Nanobody mutations against a Burkholderia pseudomallei DUF3088 protein

A glutamate stands out on a helix of the DUF3088 domain-containing protein from Burkholderia pseudomallei, a charge amid alanines and an isoleucine. Nearby strands and aspartate-bearing loops complete the target site. All structures and binding effects here are computed, and none is measured.

Target: MSRDLLLLLEPGFTDPRHPGERFVCPGSVPIEGLLASDPSKQPRLDIRRLPFARPREAAIAALDADHQGLPVLILGDDAPPPDDALALGQTRFVTDSRRILELLAERHGFPKLH

Starting nanobody: QVQLVESGGGMVQPGGSLRLSCAASGFTFNNGVMSWVRRAPGKGPEWVSVIVIRTGRPSYADSVEGRFTISRDNAKNTLYLQMNSLKPEDTALYYCARHQAKRAKLIIYWGQGTQVTVSS

A model of the two together, with the target as the first chain:
Amino acid sequence: MSRDLLLLLEPGFTDPRHPGERFVCPGSVPIEGLLASDPSKQPRLDIRRLPFARPREAAIAALDADHQGLPVLILGDDAPPPDDALALGQTRFVTDSRRILELLAERHGFPKLH
Amino acid sequence: QVQLVESGGGMVQPGGSLRLSCAASGFTFNNGVMSWVRRAPGKGPEWVSVIVIRTGRPSYADSVEGRFTISRDNAKNTLYLQMNSLKPEDTALYYCARHQAKRAKLIIYWGQGTQVTVSS
């Protein structure tokens, strides 16, 4: 059985098109906040932070070269996928940041959105 | 037991070429993703190039696109990186990596690396 895999864009990333500046991903940073709210739940899933630059090999390996966007929650097989999950072959995944927050609460016991 | 052994590094002048090899053993070399990752002095890892083994589809970092070519020979269980038009900023320890995915489970295997030094 495999755990859920959560890929996030590393906070404080740099972008060569904007030298001297540091960024956060608007989709990834709320998820970082949820993860920090209950660190005891983090070991329930596989959490990886990727750099801004392509190629993003973890995303390519888990999905394909055309699905490198972050954040992404790739669903494991220790629980049924939600009905609204996207599919690529047999792999189910979710890219919407708010939906990922909801699923982390439902599947892993992180705090719920108020 | 997965093993990845890199070779072909060395010293070369700017503008020169090198070909790196990665001999793979201990797994079926027909699916998954393999990559070349470099670690320059004082910097974190950079995924230089990635290849999907089944299809041969490559991807490259912007810094090397047009100069480096990733390839594989499935019969020899070998991954290659042809590096042309080398620059001093290409100086790094180059690692071969194997990424094996089964749905959401990712396992990464690393070689020990081969040094590439580009200097006059």

Numbering is sequential along each chain and follows no antibody scheme. Every mutation is made in the binder, on the current lead, which is initially the starting nanobody.

Design 1 is V50→F in CDR2, where valine rests against target P55, E57 and I60. If the binder takes on this mutation, its predicted engagement is severely impaired. No reliable pose emerges, perhaps because the ring is too large for the space at the start of the helix.

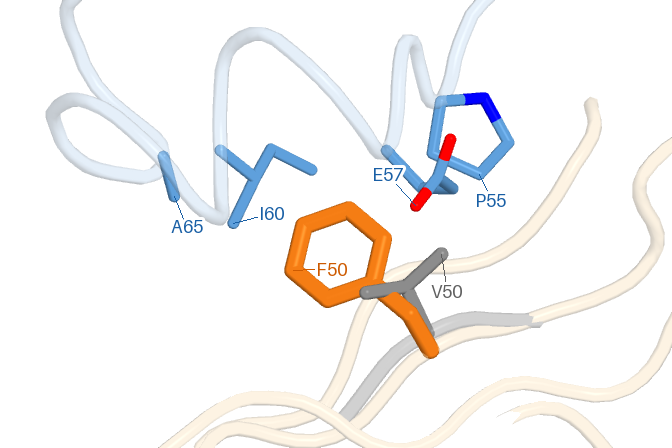
V50→F laid onto the earlier pose, with the old side chain gray, the new one orange, and target P55, E57, I60 and A65 blue. Throughout, dashed lines are the polar contacts of just the one model drawn; a bond that most other predictions lack is treated as absent in the text.

Design 2 is L106→I in CDR3. The leucine touches target L5, R48, A58 and A62, and its backbone hydrogen-bonds to R48. The computed consequence for complex formation is a loss. The binder's placement becomes uncertain. Since the two side chains are the same size, branching next to the backbone may be the problem.

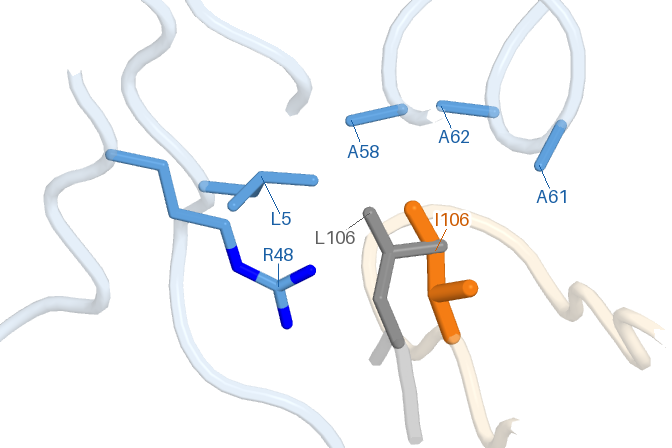
L106→I with target L5, R48, A58, A61 and A62.

Design 3, A104→G, removes a CDR3 methyl group that meets target D4 and I74. The variant's predicted affinity sinks far below that of the current lead. It docks without confidence; glycine may both give up packing and loosen the loop.

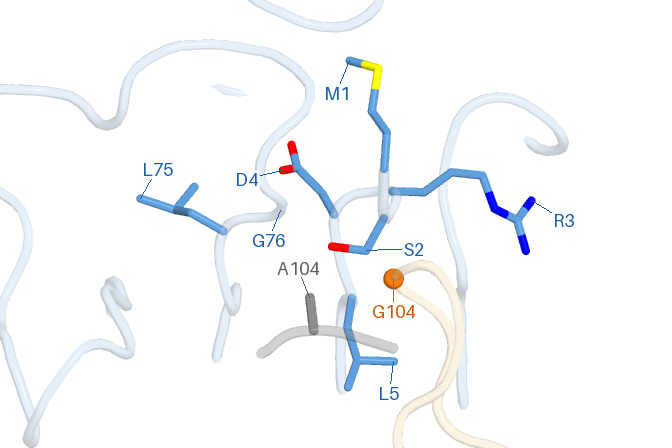
A104→G on the earlier pose, near target D4, L5, L75 and G76.

Design 4, K102→D, reverses the charge of a CDR3 residue that only grazes target S2. Against the target, this makes for a much worse binder in the prediction. There is no dependable pose, and the lysine's marginal contact does not explain the drop.

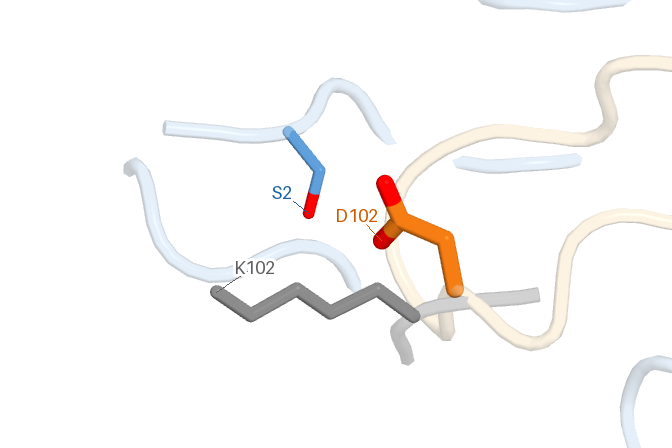
K102→D on the earlier pose, beside target S2.

Design 5, A104→Q, puts a longer, polar side chain where alanine meets target D4 and I74. The modelled complex is looser than with the current lead. Its geometry is unresolved, but glutamine plausibly needs more room than this spot offers.

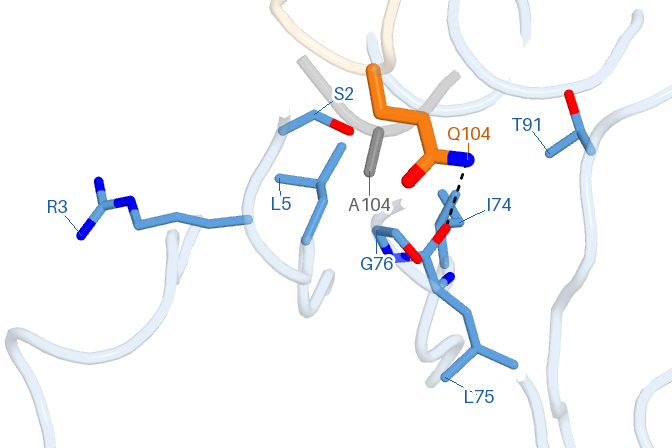
A104→Q with target S2, R3, L5, I74 and L75.

Design 6 is H99→Y in CDR3, where histidine lies against target E57 and A61. With tyrosine here, engagement is expected to be impaired. No convincing arrangement is found, and the larger ring may sit poorly against the helix.

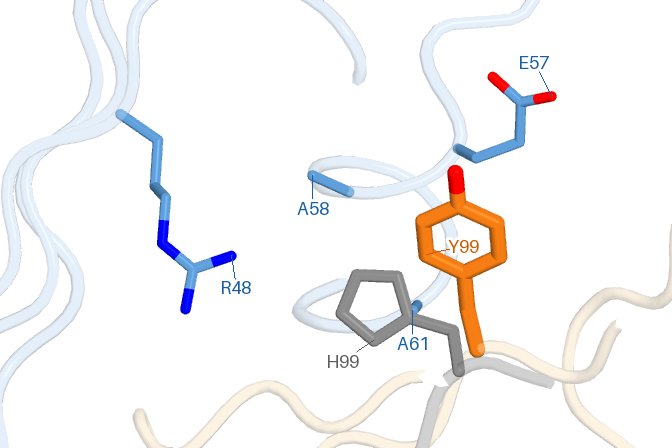
H99→Y with target R48, E57, A58 and A61.

Design 7 is R57→L in CDR2. The binder's arginine leans on target A65 and forms a salt bridge with D66. The predicted effect on complex formation is a loss. New contacts cannot be assigned, but leucine has no charge to offer the aspartate, which is the likely cost.

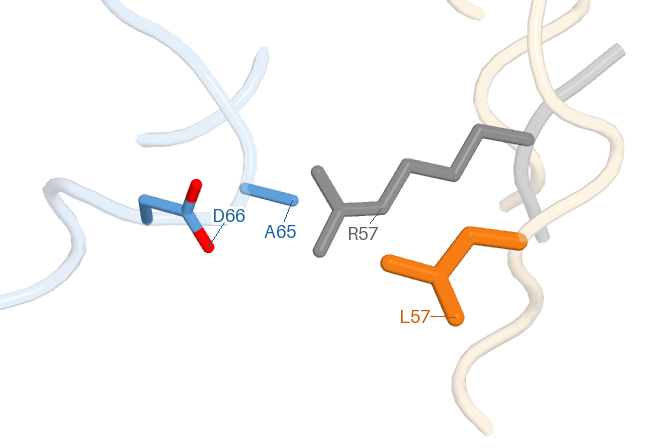
R57→L with target A65 and D66.

Design 8 is V33→F in CDR1, where valine covers target I60 and A61. Computed affinity falls far below that of the current lead. The variant has no trustworthy pose, suggesting that the helix lies too close to admit a ring.

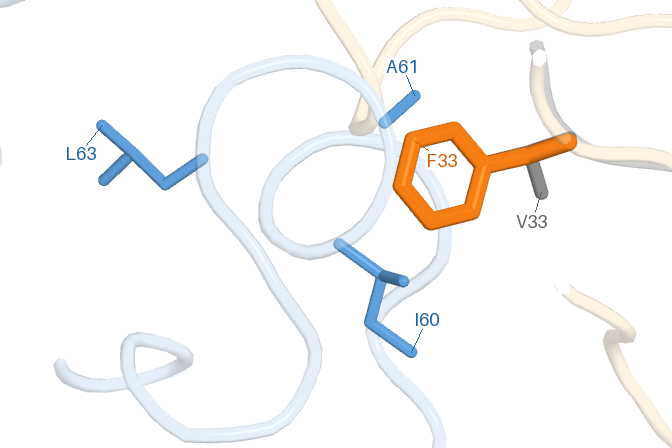
V33→F on the earlier pose, near target I60, A61 and L63.

Design 9, R103→L, replaces a CDR3 arginine that is salt-bridged to target D77. This is predicted to make a much worse binder. The docking is uncertain, and a hydrocarbon side chain is probably a poor partner for this acidic loop.

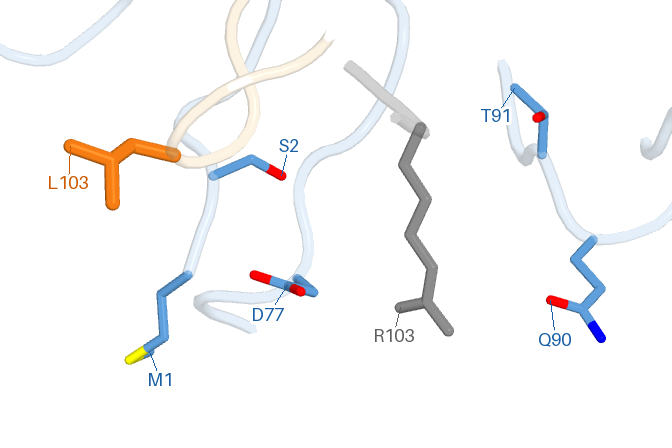
R103→L on the earlier pose, near target D77, Q90 and T91.

Design 10, H99→L, changes the histidine against target E57 and A61. The complex is predicted to be tighter than with the current lead, and the mutation is carried forward. Leucine touches the same residues, while binder L106 loses its backbone hydrogen bond to target R48. The contacts alone do not explain the gain, though a nonpolar, ringless side chain may fit the helix better than histidine or tyrosine.

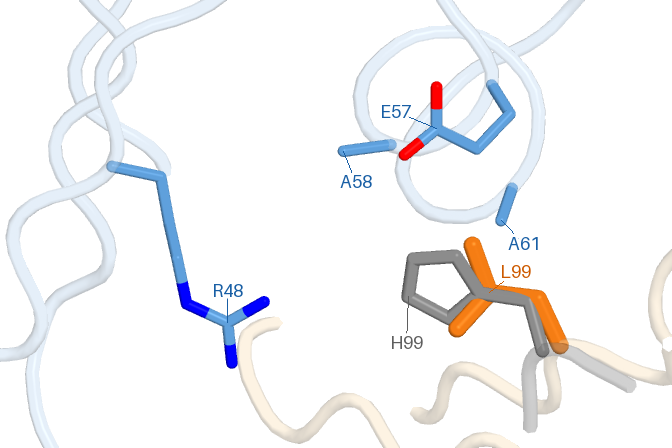
H99→L with target R48, E57, A58 and A61.

Design 11 is A104→E, at an alanine that now touches target D4, L5 and I74. If the binder takes on glutamate, modelled engagement is greatly impaired. No pose is well supported. Crowding is a likely cause, possibly compounded by repulsion from the target's nearby aspartates.

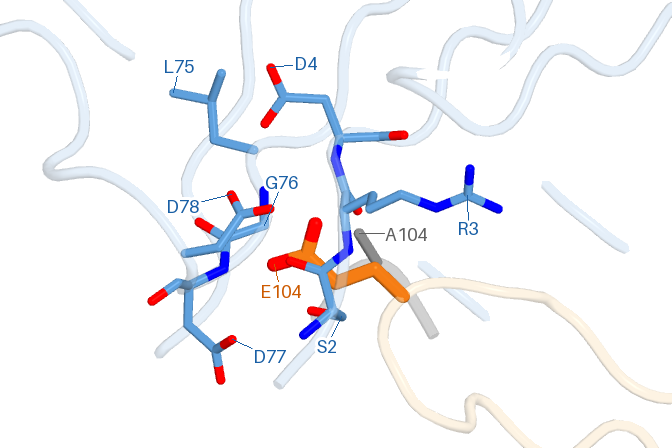
A104→E on the earlier pose, near target R3, D4, D77 and D78.

Design 12 tries A104→G with binder L99 in place, removing the methyl from beside target D4, L5 and I74. The computed consequence is a large loss of binding. Placement is again unreliable, so the leucine apparently cannot make up for that methyl.

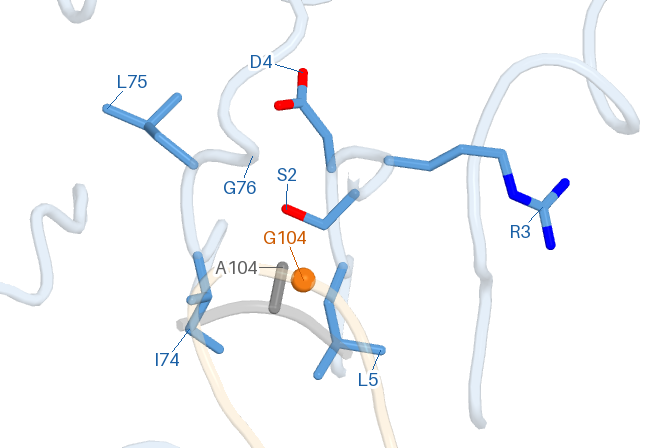
A104→G with target D4, L5, I74, L75 and G76.

Design 13, A101→L, enlarges a CDR3 residue that touches target A61. Predicted affinity rises far above that of the current lead, and H99→L + A101→L goes forward. The new leucine rests on target A62. The backbone of binder L106 gains hydrogen bonds to target D46 and R48, while binder A104 stops packing against target L5 and I74. Leucine may fill a gap and settle the loop against the target's strand.

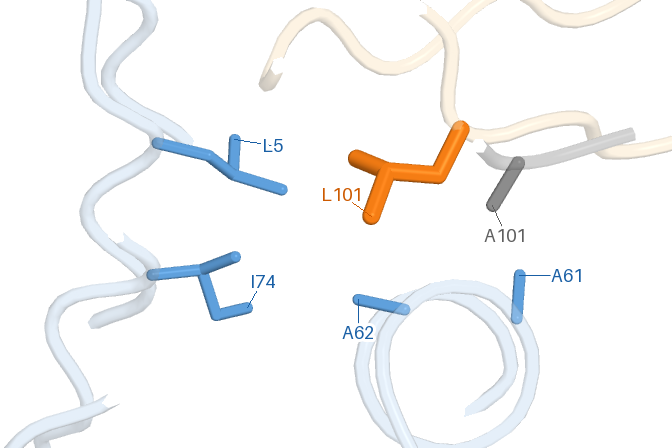
A101→L with target L5, A61, A62 and I74.

Design 14 repeats V33→F on the current lead, whose valine still covers target I60 and A61. The mutation makes for a much worse predicted binder. It again lacks a credible pose, as though the CDR3 changes have opened no room here.

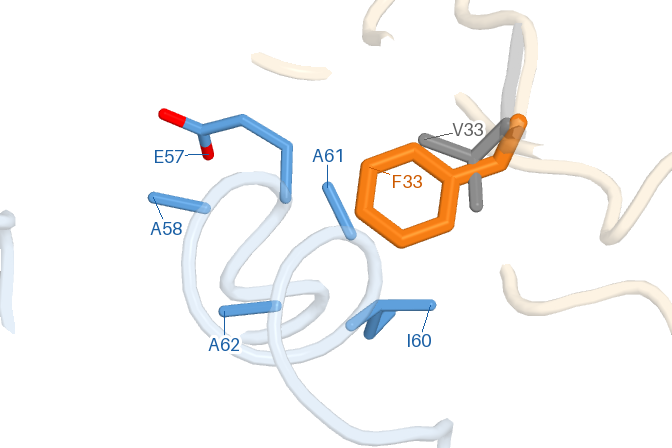
V33→F on the earlier pose, near target E57, A58, I60, A61 and A62.

Design 15 is R103→N, at an arginine now salt-bridged to target D77 and D78. The modelled complex is about as tight as with the current lead, which keeps its arginine. Asparagine hydrogen-bonds to the backbone of target D77 and to D78. Set beside the leucine result, albeit from an earlier background, this suggests that polar bonding matters more here than charge itself.

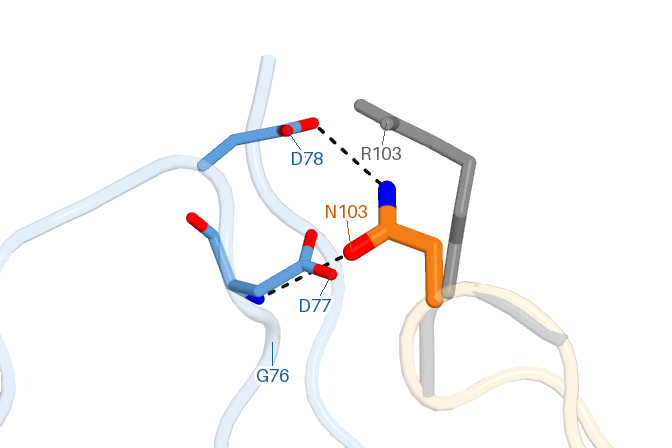
R103→N with target G76, D77 and D78.

Design 16, L101→F, replaces the leucine on target A62. With this ring, engagement is expected to be severely impaired. Phenylalanine reaches target L5, A62 and I74, binder S59 gains a hydrogen bond to target Q68, and binder A104 shifts from target D4 to R3. However, binder R103 loses its salt bridge to target D77, and binder L106 loses its packing against target L5. The ring seems to win its contacts by displacing its neighbours.

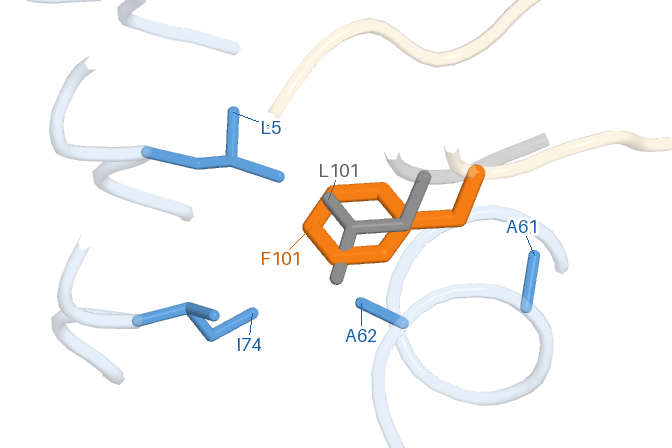
L101→F with target L5, A61, A62 and I74.

Design 17 is A104→F, where alanine now nestles against target D4. The predicted result for complex formation is a large loss. The ring lies against target S2 and R3 instead, and binder S35 gains a hydrogen bond to target E57. Phenylalanine probably cannot fit the alanine's spot and is diverted toward the target's N-terminus.

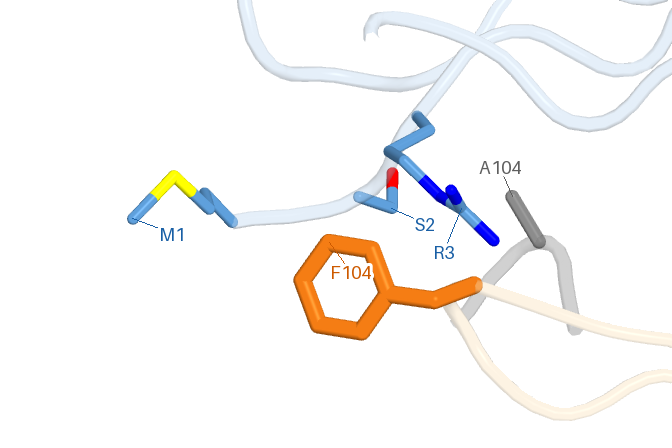
A104→F with the old binder laid onto the new pose, near target M1, S2 and R3.

Design 18 applies A104→G to the current lead, trimming the alanine beside target D4. Computed affinity sinks far below the lead's. Glycine only brushes target S2, R3, L5 and D46. Binder S59 gains a hydrogen bond to target Q68, but binder R103 loses its salt bridge to target D77, and binder L106 its backbone bond to target D46. The methyl may therefore help hold the surrounding loop in position.

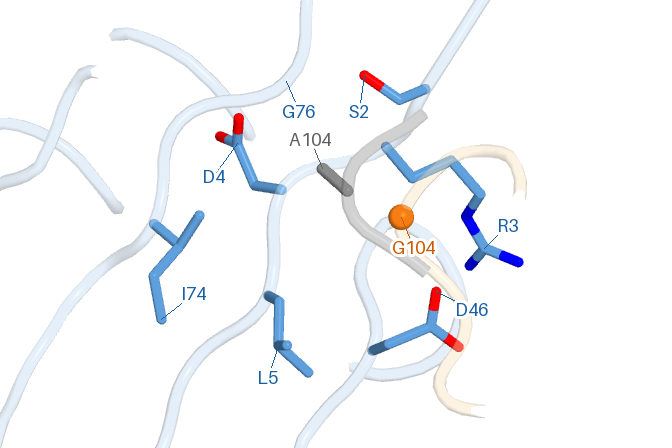
A104→G with target S2, R3, D4, L5 and D46.

The best design overall is H99→L + A101→L, predicted to bind far better than the starting nanobody, with moderate confidence in its modelled interface.

Final nanobody: QVQLVESGGGMVQPGGSLRLSCAASGFTFNNGVMSWVRRAPGKGPEWVSVIVIRTGRPSYADSVEGRFTISRDNAKNTLYLQMNSLKPEDTALYYCARLQLKRAKLIIYWGQGTQVTVSS

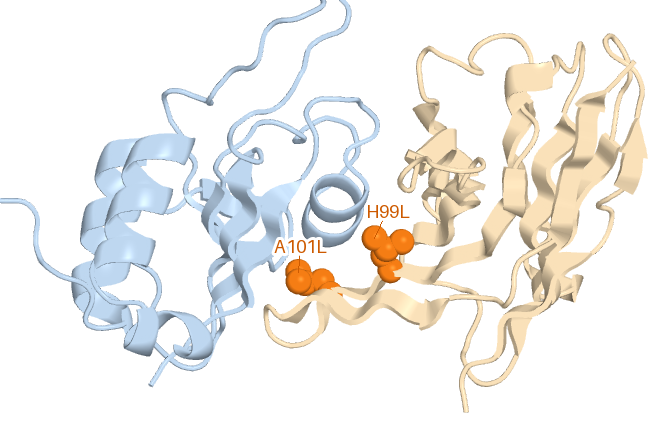
The whole final complex, with the target pale blue, the binder pale orange, and binder L99 and L101 as orange spheres.

The predictions favor aliphatic side chains of modest size over the target's helix: binder V33 on target I60 and A61, binder V50 on target P55, E57 and I60, binder L99 on target E57 and A61, and binder L101 on target A62. The binder's framework W47 also meets target E57, but is untested. At binder position 106 they favor leucine over isoleucine, with its backbone bonded to target D46 and R48 in the best design, and at 104 they favor alanine over every replacement tried.

For the acidic loops they favor polar partners: binder R57 for target D66, and arginine or asparagine at binder position 103 for target D77 and D78. In the binder, they disfavor leucine at 57 or 103, aspartate in place of K102, phenylalanine at 33, 50 or 101, tyrosine at 99, and either shrinking or enlarging A104.